# Reviewing a minibinder against arginine phosphatase

Target, arginine phosphatase from Cyclorrhapha: MKVLFVCIGNTCRSPMAEAILKHLVVKRNLQDWYVDSAGLRSWNVGLEPQARGQQLLKQHGLKTNHLGRMISAQDFYDFDYIFAMDNSNLLELEHMAASLTPSPTCKIQLLGSYIGRKEDEIIEDPYFIQGMGGFNAAYLQILESCERFLQHYKSDDKELSLGS

Starting binder: LSEKEKVTDDRIDGLEEQLLRIAERDNPSDKDEVRYFIKELKKMLKDGSSKAEIAKHVLDQADRLKNKNLSDFLLFMAAMMAYGDDRHKFYQ

Co-folded model of the target and the binder:
Amino acid sequence: MKVLFVCIGNTCRSPMAEAILKHLVVKRNLQDWYVDSAGLRSWNVGLEPQARGQQLLKQHGLKTNHLGRMISAQDFYDFDYIFAMDNSNLLELEHMAASLTPSPTCKIQLLGSYIGRKEDEIIEDPYFIQGMGGFNAAYLQILESCERFLQHYKSDDKELSLGS
Amino acid sequence: LSEKEKVTDDRIDGLEEQLLRIAERDNPSDKDEVRYFIKELKKMLKDGSSKAEIAKHVLDQADRLKNKNLSDFLLFMAAMMAYGDDRHKFYQ
Repeated sequence: MKVLFVCIGNTCRSPMAEAILKHLVVKRNLQDWYVDSAGLRSWNVGLEPQARGQQLLKQHGLKTNHLGRMISAQDFYDFDYIFAMDNSNLLELEHMAASLTPSPTCKIQLLGSYIGRKEDEIIEDPYFIQGMGGFNAAYLQILESCERFLQHYKSDDKELSLGS
Repeated sequence: LSEKEKVTDDRIDGLEEQLLRIAERDNPSDKDEVRYFIKELKKMLKDGSSKAEIAKHVLDQADRLKNKNLSDFLLFMAAMMAYGDDRHKFYQ
């Protein structure tokens, strides 16, 4: 399974999501998973994630070695899932995919849609929210979304598995 | 709130940090222009400038910058300031 998280800058939300899902995949002993993140802008190419996000990950016993990168056309063919954080990200990803030939088969979705509550499905950009509250909210939304995504995947994989 | 009125506002410090990181990667000589812009922005906020005046100042700075990454980031920030400065309503 190959999963790509995308936000506008690849510095706050998507590197956190990458670190969280990597941790959950290891914790659940899931094999053959690849997790990465990318941005829609070149602003942070080659740069570490924003310090507040890295600090929050560290507080939860997590870390990231990710350096910012732009999403490429090839990503739409290399990943099974491409997750947007908000509707602006989703629209840009869908527009990019629509321009590609052959049409990619990856699933492009809002990450927060897995929460199952409409009011929580948008993972807002925490950059302009004062203090750590925005980062904390994004972290919790990402964590719940990733846990529910893995539950959804396990249900499908369990149906396809041999024996039990 | 008086601590938030000082130069340690997390939003402004985070913006300065990001602009300086982009400048250092692309052209370190831009760092002085970034620091001057941030100083002016902090003064405008302390002086009670309107959201529209601040957004215009950010857009004017974006137009002056030759560094495309700095300019594009400031254009994004100006759009967010037009909507994101309303801390009670954050939807576009």

All structures and effects of substitutions described here are computed predictions, not measurements.

## The surfaces around target S88 and W43

With R87Q in place, predicted binding stays about level. R87, on binder helix 5, has no steady contact with the target, and glutamine only grazes target S88. The positive charge appears dispensable here, but removing it brings no clear benefit, so the starting design is kept.

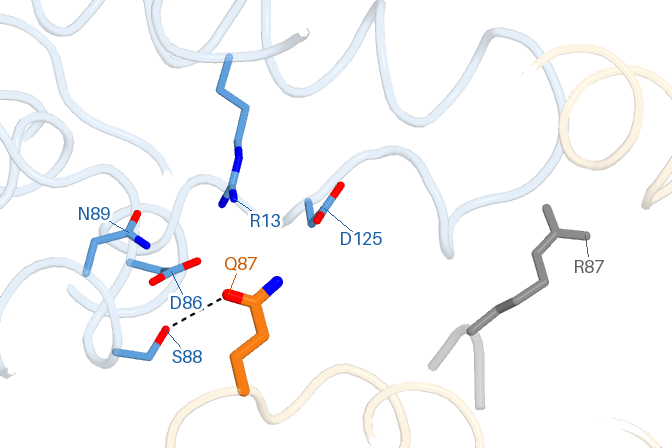
R87Q near target S88 and N89, with the old binder overlaid on the new pose, the old side chain in gray, the new one in orange and target residues in blue. Each close-up shows one of several predicted models, with close polar atoms joined by dashes; the text follows the consensus of the predictions, so the two can differ.

Modeling suggests that, upon D72Y, the binder loses affinity. D72 on helix 4 lightly touches target W43, whereas the tyrosine variant cannot be placed on the target with confidence. A large ring may crowd the tryptophan, though no reliable contacts confirm this. D72 stays.

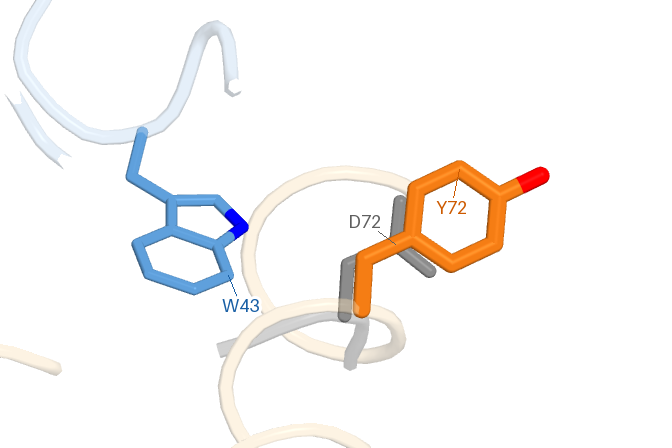
D72Y beside target W43.

The binder is next modified through E17R/F73T, and its predicted affinity falls sharply. Beforehand, E17 on helix 1 only skims target Q50 and A51, while F73 on helix 4 rests against target W43 and Y127. Afterward, the binding pose is uncertain. A small, polar threonine probably cannot bridge those aromatic rings, but the charge reversal at binder position 17 may also contribute. Both substitutions are dropped.

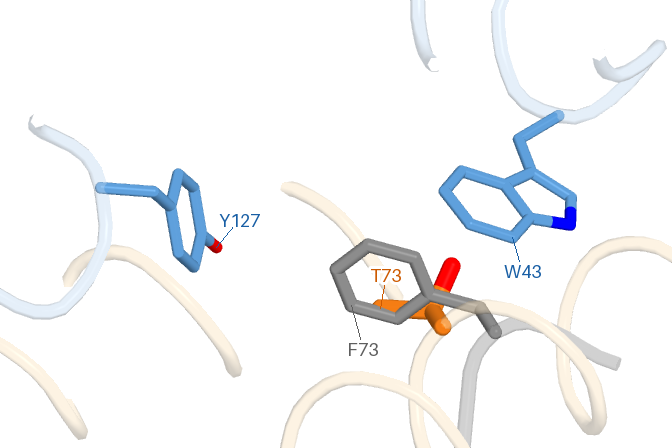
F73T with target W43 and Y127, the variant overlaid on the earlier design's pose.

With R25K in place, modeled binding is about unchanged. R25 on helix 1 hydrogen-bonds to the backbone of target W43 and V45 and lies against target L47. Lysine keeps only the L47 contact, which suggests that a long, positive side chain suffices without those bonds. The starting design remains the best design so far.

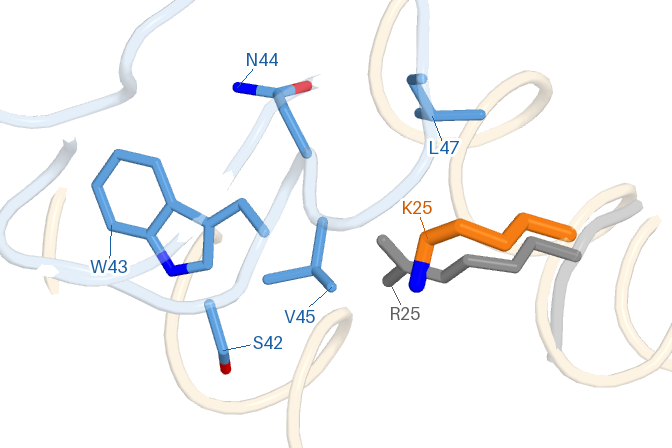
R25K beside target W43, V45 and L47.

## Helices 1 and 4 against the target's aromatic loops

Modeling suggests that, upon F76Y, the binder gains affinity. F76 on helix 4 nestles among target I8, W43 and F128. Tyrosine preserves that packing and adds a hydrogen bond to target D125, although binder R21 loses its bond to the backbone of target E48. The likely advantage is that tyrosine serves both sides of this site, offering a ring to the hydrophobic residues and a hydroxyl to the carboxylate. F76Y is carried forward.

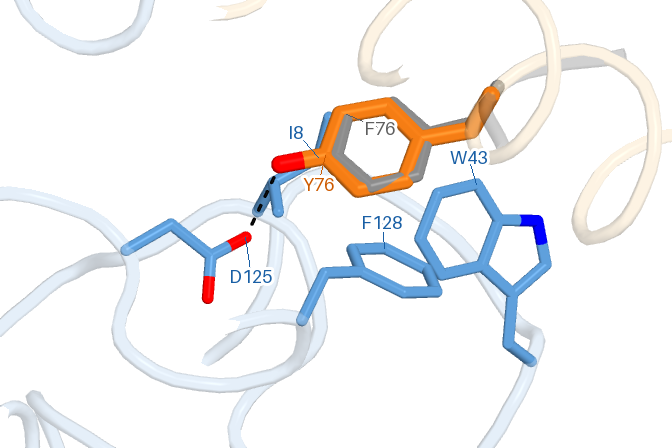
F76Y among target I8, W43, D125 and F128.

The binder is then modified through M77P, and its predicted affinity drops far below that of the best design so far. M77 lies against target F128, while the proline variant has no dependable pose. Proline lacks a backbone amide hydrogen and plausibly distorts helix 4, which also carries binder F73 and Y76. The substitution is set aside.

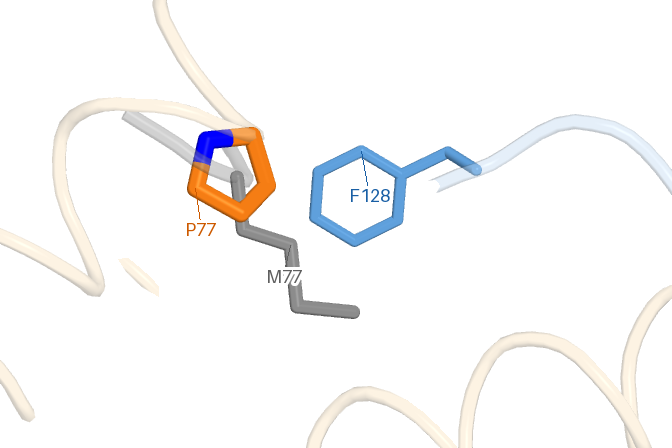
M77P next to target F128.

With N69Y in place, predicted binding falls steeply. N69 on helix 4 hydrogen-bonds to target S42 and touches target W43; with tyrosine, the binder's placement becomes uncertain. A compact amide seems to fit against this loop where a bulky ring does not. N69 is retained.

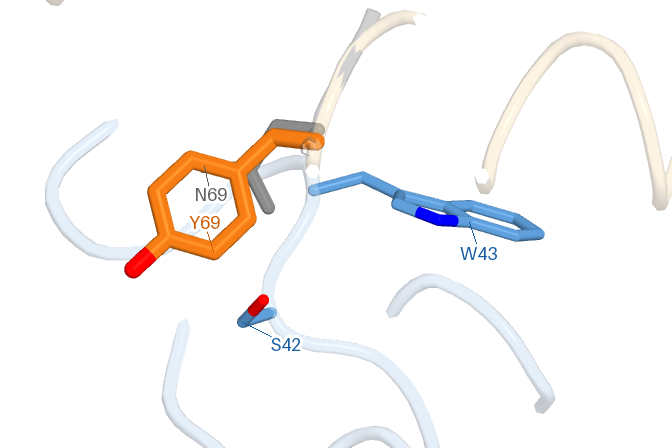
N69Y beside target S42 and W43.

Modeling suggests that, upon D10T, the binder retains about the same affinity. D10 on helix 1 only brushes target Q130. Threonine sits more closely against it and hydrogen-bonds to the backbone of target G131. These added contacts bring no clear gain, and D10 stays.

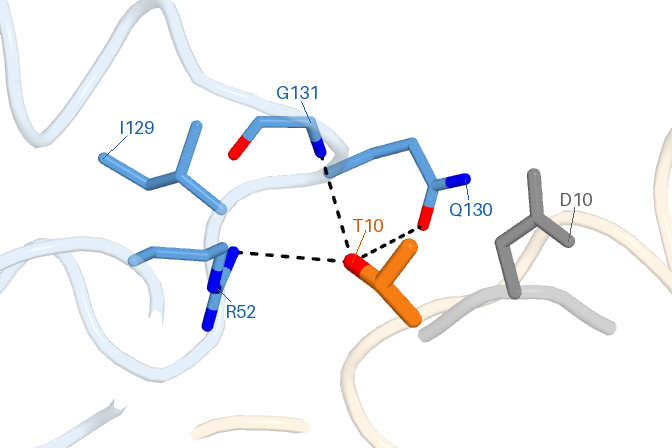
D10T near target Q130 and G131.

It is through M77F that the binder is next modified, and its predicted affinity rises greatly. Methionine and phenylalanine both lie against target F128, but the pose shifts. Binder D10 settles against target Q130, binder Q18 gains a backbone hydrogen bond with target Y127, and binder R21 regains its bond to the backbone of target E48. Meanwhile, binder N69 and D72 lose their packing with target W43, as does binder M80 with target F128.

A rigid aromatic ring may match target F128 better than flexible methionine does, and the shift may seat helix 1 more favorably. M77F joins F76Y in the best design so far.

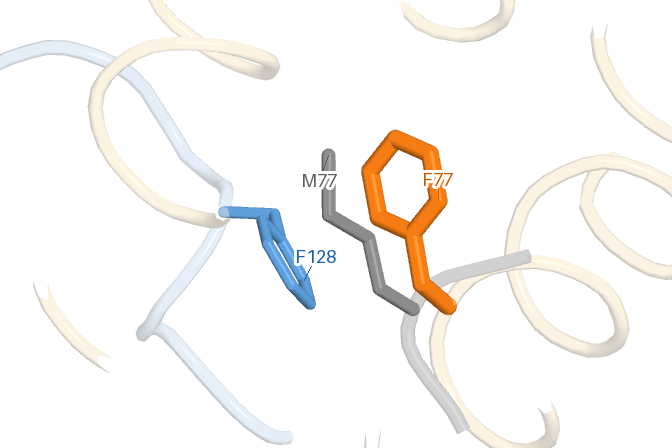
M77F next to target F128.

With D72A/Y76F in place, modeled binding falls. Alanine at binder position 72 grazes target W43, as aspartate does. Phenylalanine at position 76 still meets target I8, W43 and F128 but cannot hydrogen-bond to target D125. The earlier result for F76Y alone points to the missing hydroxyl, although an effect of D72A cannot be excluded. Neither is kept.

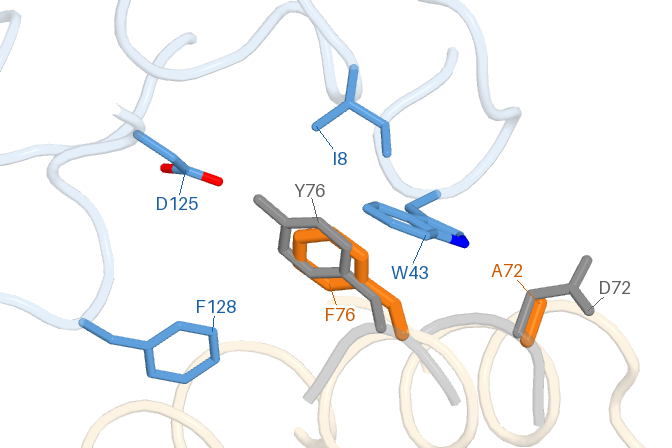
D72A/Y76F with target I8, W43, D125 and F128.

Modeling suggests that, upon R21Q/F73Y, the binder loses affinity. R21 on helix 1 lies along target L47 and bonds to the backbone of target E48, whereas the shorter glutamine scarcely reaches L47. Binder F73 contacts target W43, Y127 and F128, and tyrosine gives up the Y127 contact.

Elsewhere, binder R11 gains packing with target F128 and binder N69 with target W43, while binder R25 loses target L47 and binder Y76 loses target F128. Either the shorter reach at position 21 or the added hydroxyl in the aromatic cluster could be responsible. Both substitutions are dropped.

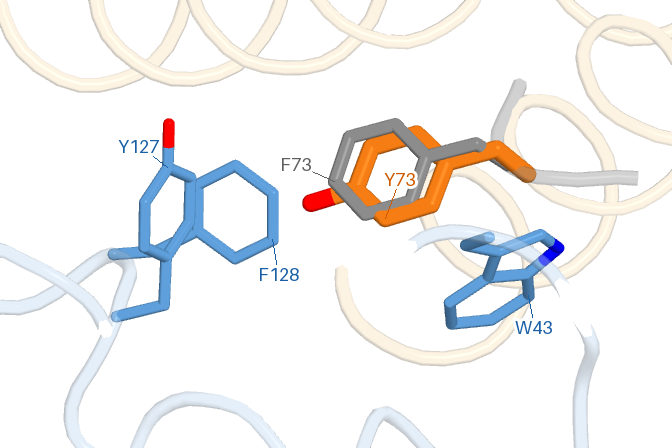
F73Y among target W43, Y127 and F128.

## Helix 5, helix 1 and the interface margins

The binder is modified through Y91F, and its predicted affinity holds steady. Y91 on helix 5 has no lasting target contact. Phenylalanine just reaches target S88, and binder R11 gains contact with target F128. The hydroxyl seems unimportant at this peripheral position, and Y91 stays.

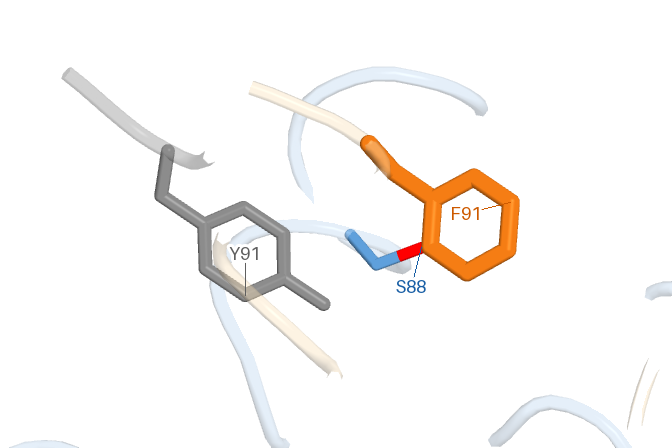
Y91F near target S88, with the old binder overlaid on the new pose.

With Q18S/R35Y in place, predicted binding falls sharply. Q18 on helix 1 hydrogen-bonds to target N44 and engages target Y127 through packing and a backbone hydrogen bond. Serine still touches and bonds to Y127 but loses N44. Binder position 35, on helix 2, makes no steady target contact with either side chain.

Binder R21 also loses its bond to target E48, binder R25 its packing with target L47, and binder N69 its packing with target S42. New contacts from binder R11 to target F128 and from binder N69 to target W43 apparently do not compensate. Serine's short reach is the likelier cause, but R35Y is not tested alone. Neither is kept.

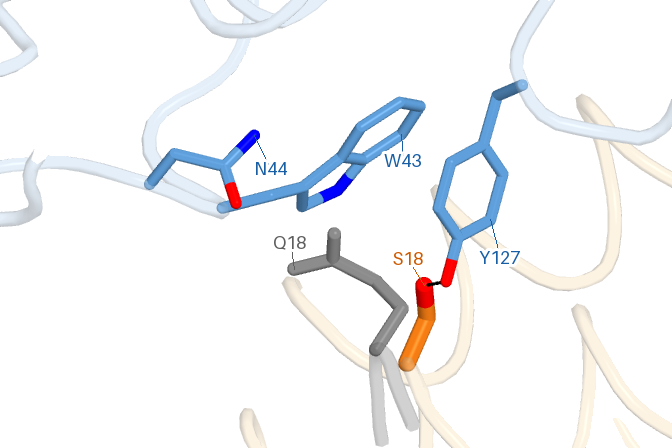
Q18S with target W43, N44 and Y127.

Modeling suggests that, upon D72T/Y91Q, the binder keeps roughly the same affinity. Threonine turns the faint contact between binder position 72 and target W43 into a hydrogen bond, while binder position 91 remains without a steady partner. A small side chain seems acceptable at 72, but the best design so far is unchanged.

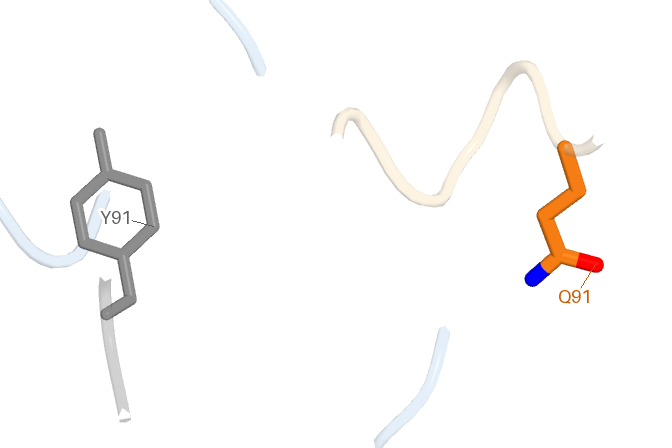
Y91Q, with the old binder overlaid on the new pose and no target residue close enough to draw.

The binder is modified through R87E, and its predicted affinity stays about level. Neither arginine nor glutamate holds a steady target contact. Together with R87Q, this suggests that charge matters little at this position. R87E is not carried forward.

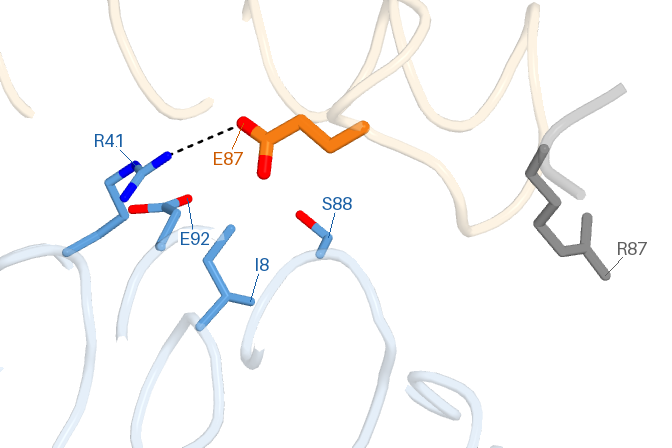
R87E with target I8, R41, S88 and E92, the old binder overlaid on the new pose.

With E5F/R87Y in place, predicted binding rises. Neither original residue engages the target steadily. F5, in a loop near the binder's N terminus, now rests against target F128, while Y87 lies against target I8 and S88 and hydrogen-bonds to target N89. Binder R11 gains packing with target F128 and a bond to its backbone, and binder D85 gains a backbone hydrogen bond with target S88. Both rings plausibly extend the interface, though their contributions cannot be separated. Both are kept.

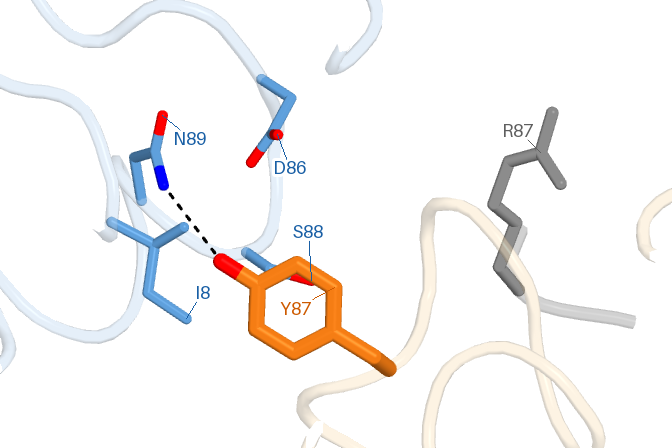
R87Y with target I8, D86, S88 and N89, the old binder overlaid on the new pose.

## The whole interface

The best design overall carries E5F/F76Y/M77F/R87Y. Its interface is modeled with confidence, and it is predicted to bind far better than the starting design.

Final sequence: LSEKFKVTDDRIDGLEEQLLRIAERDNPSDKDEVRYFIKELKKMLKDGSSKAEIAKHVLDQADRLKNKNLSDFLLYFAAMMAYGDDYHKFYQ

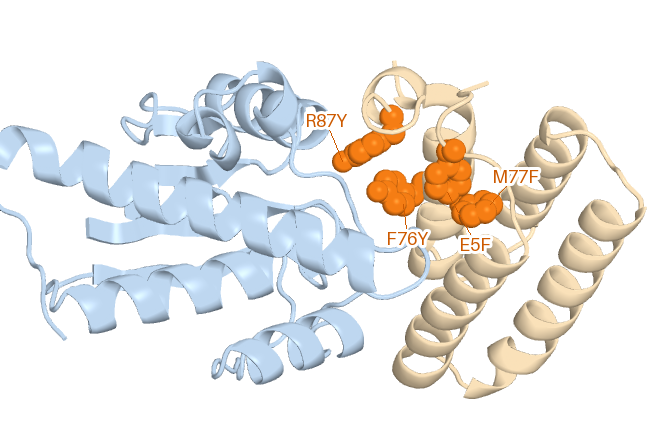
The final complex, with the target in pale blue, the binder in pale orange and side chains that differ from the start as orange spheres.

The predictions favor an aromatic face on binder helix 4. F73 spans target W43, Y127 and F128, F77 meets target F128, and Y76 combines hydrophobic packing with a hydrogen bond to target D125. The evidence is cleanest for Y76 and F77, each tested alone. Nearby, the models favor compact side chains, such as asparagine at binder position 69 and aspartate or threonine at 72.

On helix 1, the predictions favor long polar side chains, with Q18 reaching target N44 and Y127 and R21 reaching target L47 and the E48 backbone. They also favor the added rings of binder F5 and Y87. All of these preferences rest on paired substitutions. Binder positions 10, 25 and 91 tolerate the changes tried, and altering only the charge at 87 offers no clear predicted gain.

The predictions argue against proline at binder position 77 and tyrosine at 69 or 72. Less certainly, they also argue against shortening Q18 or R21, or replacing F73 with threonine or tyrosine.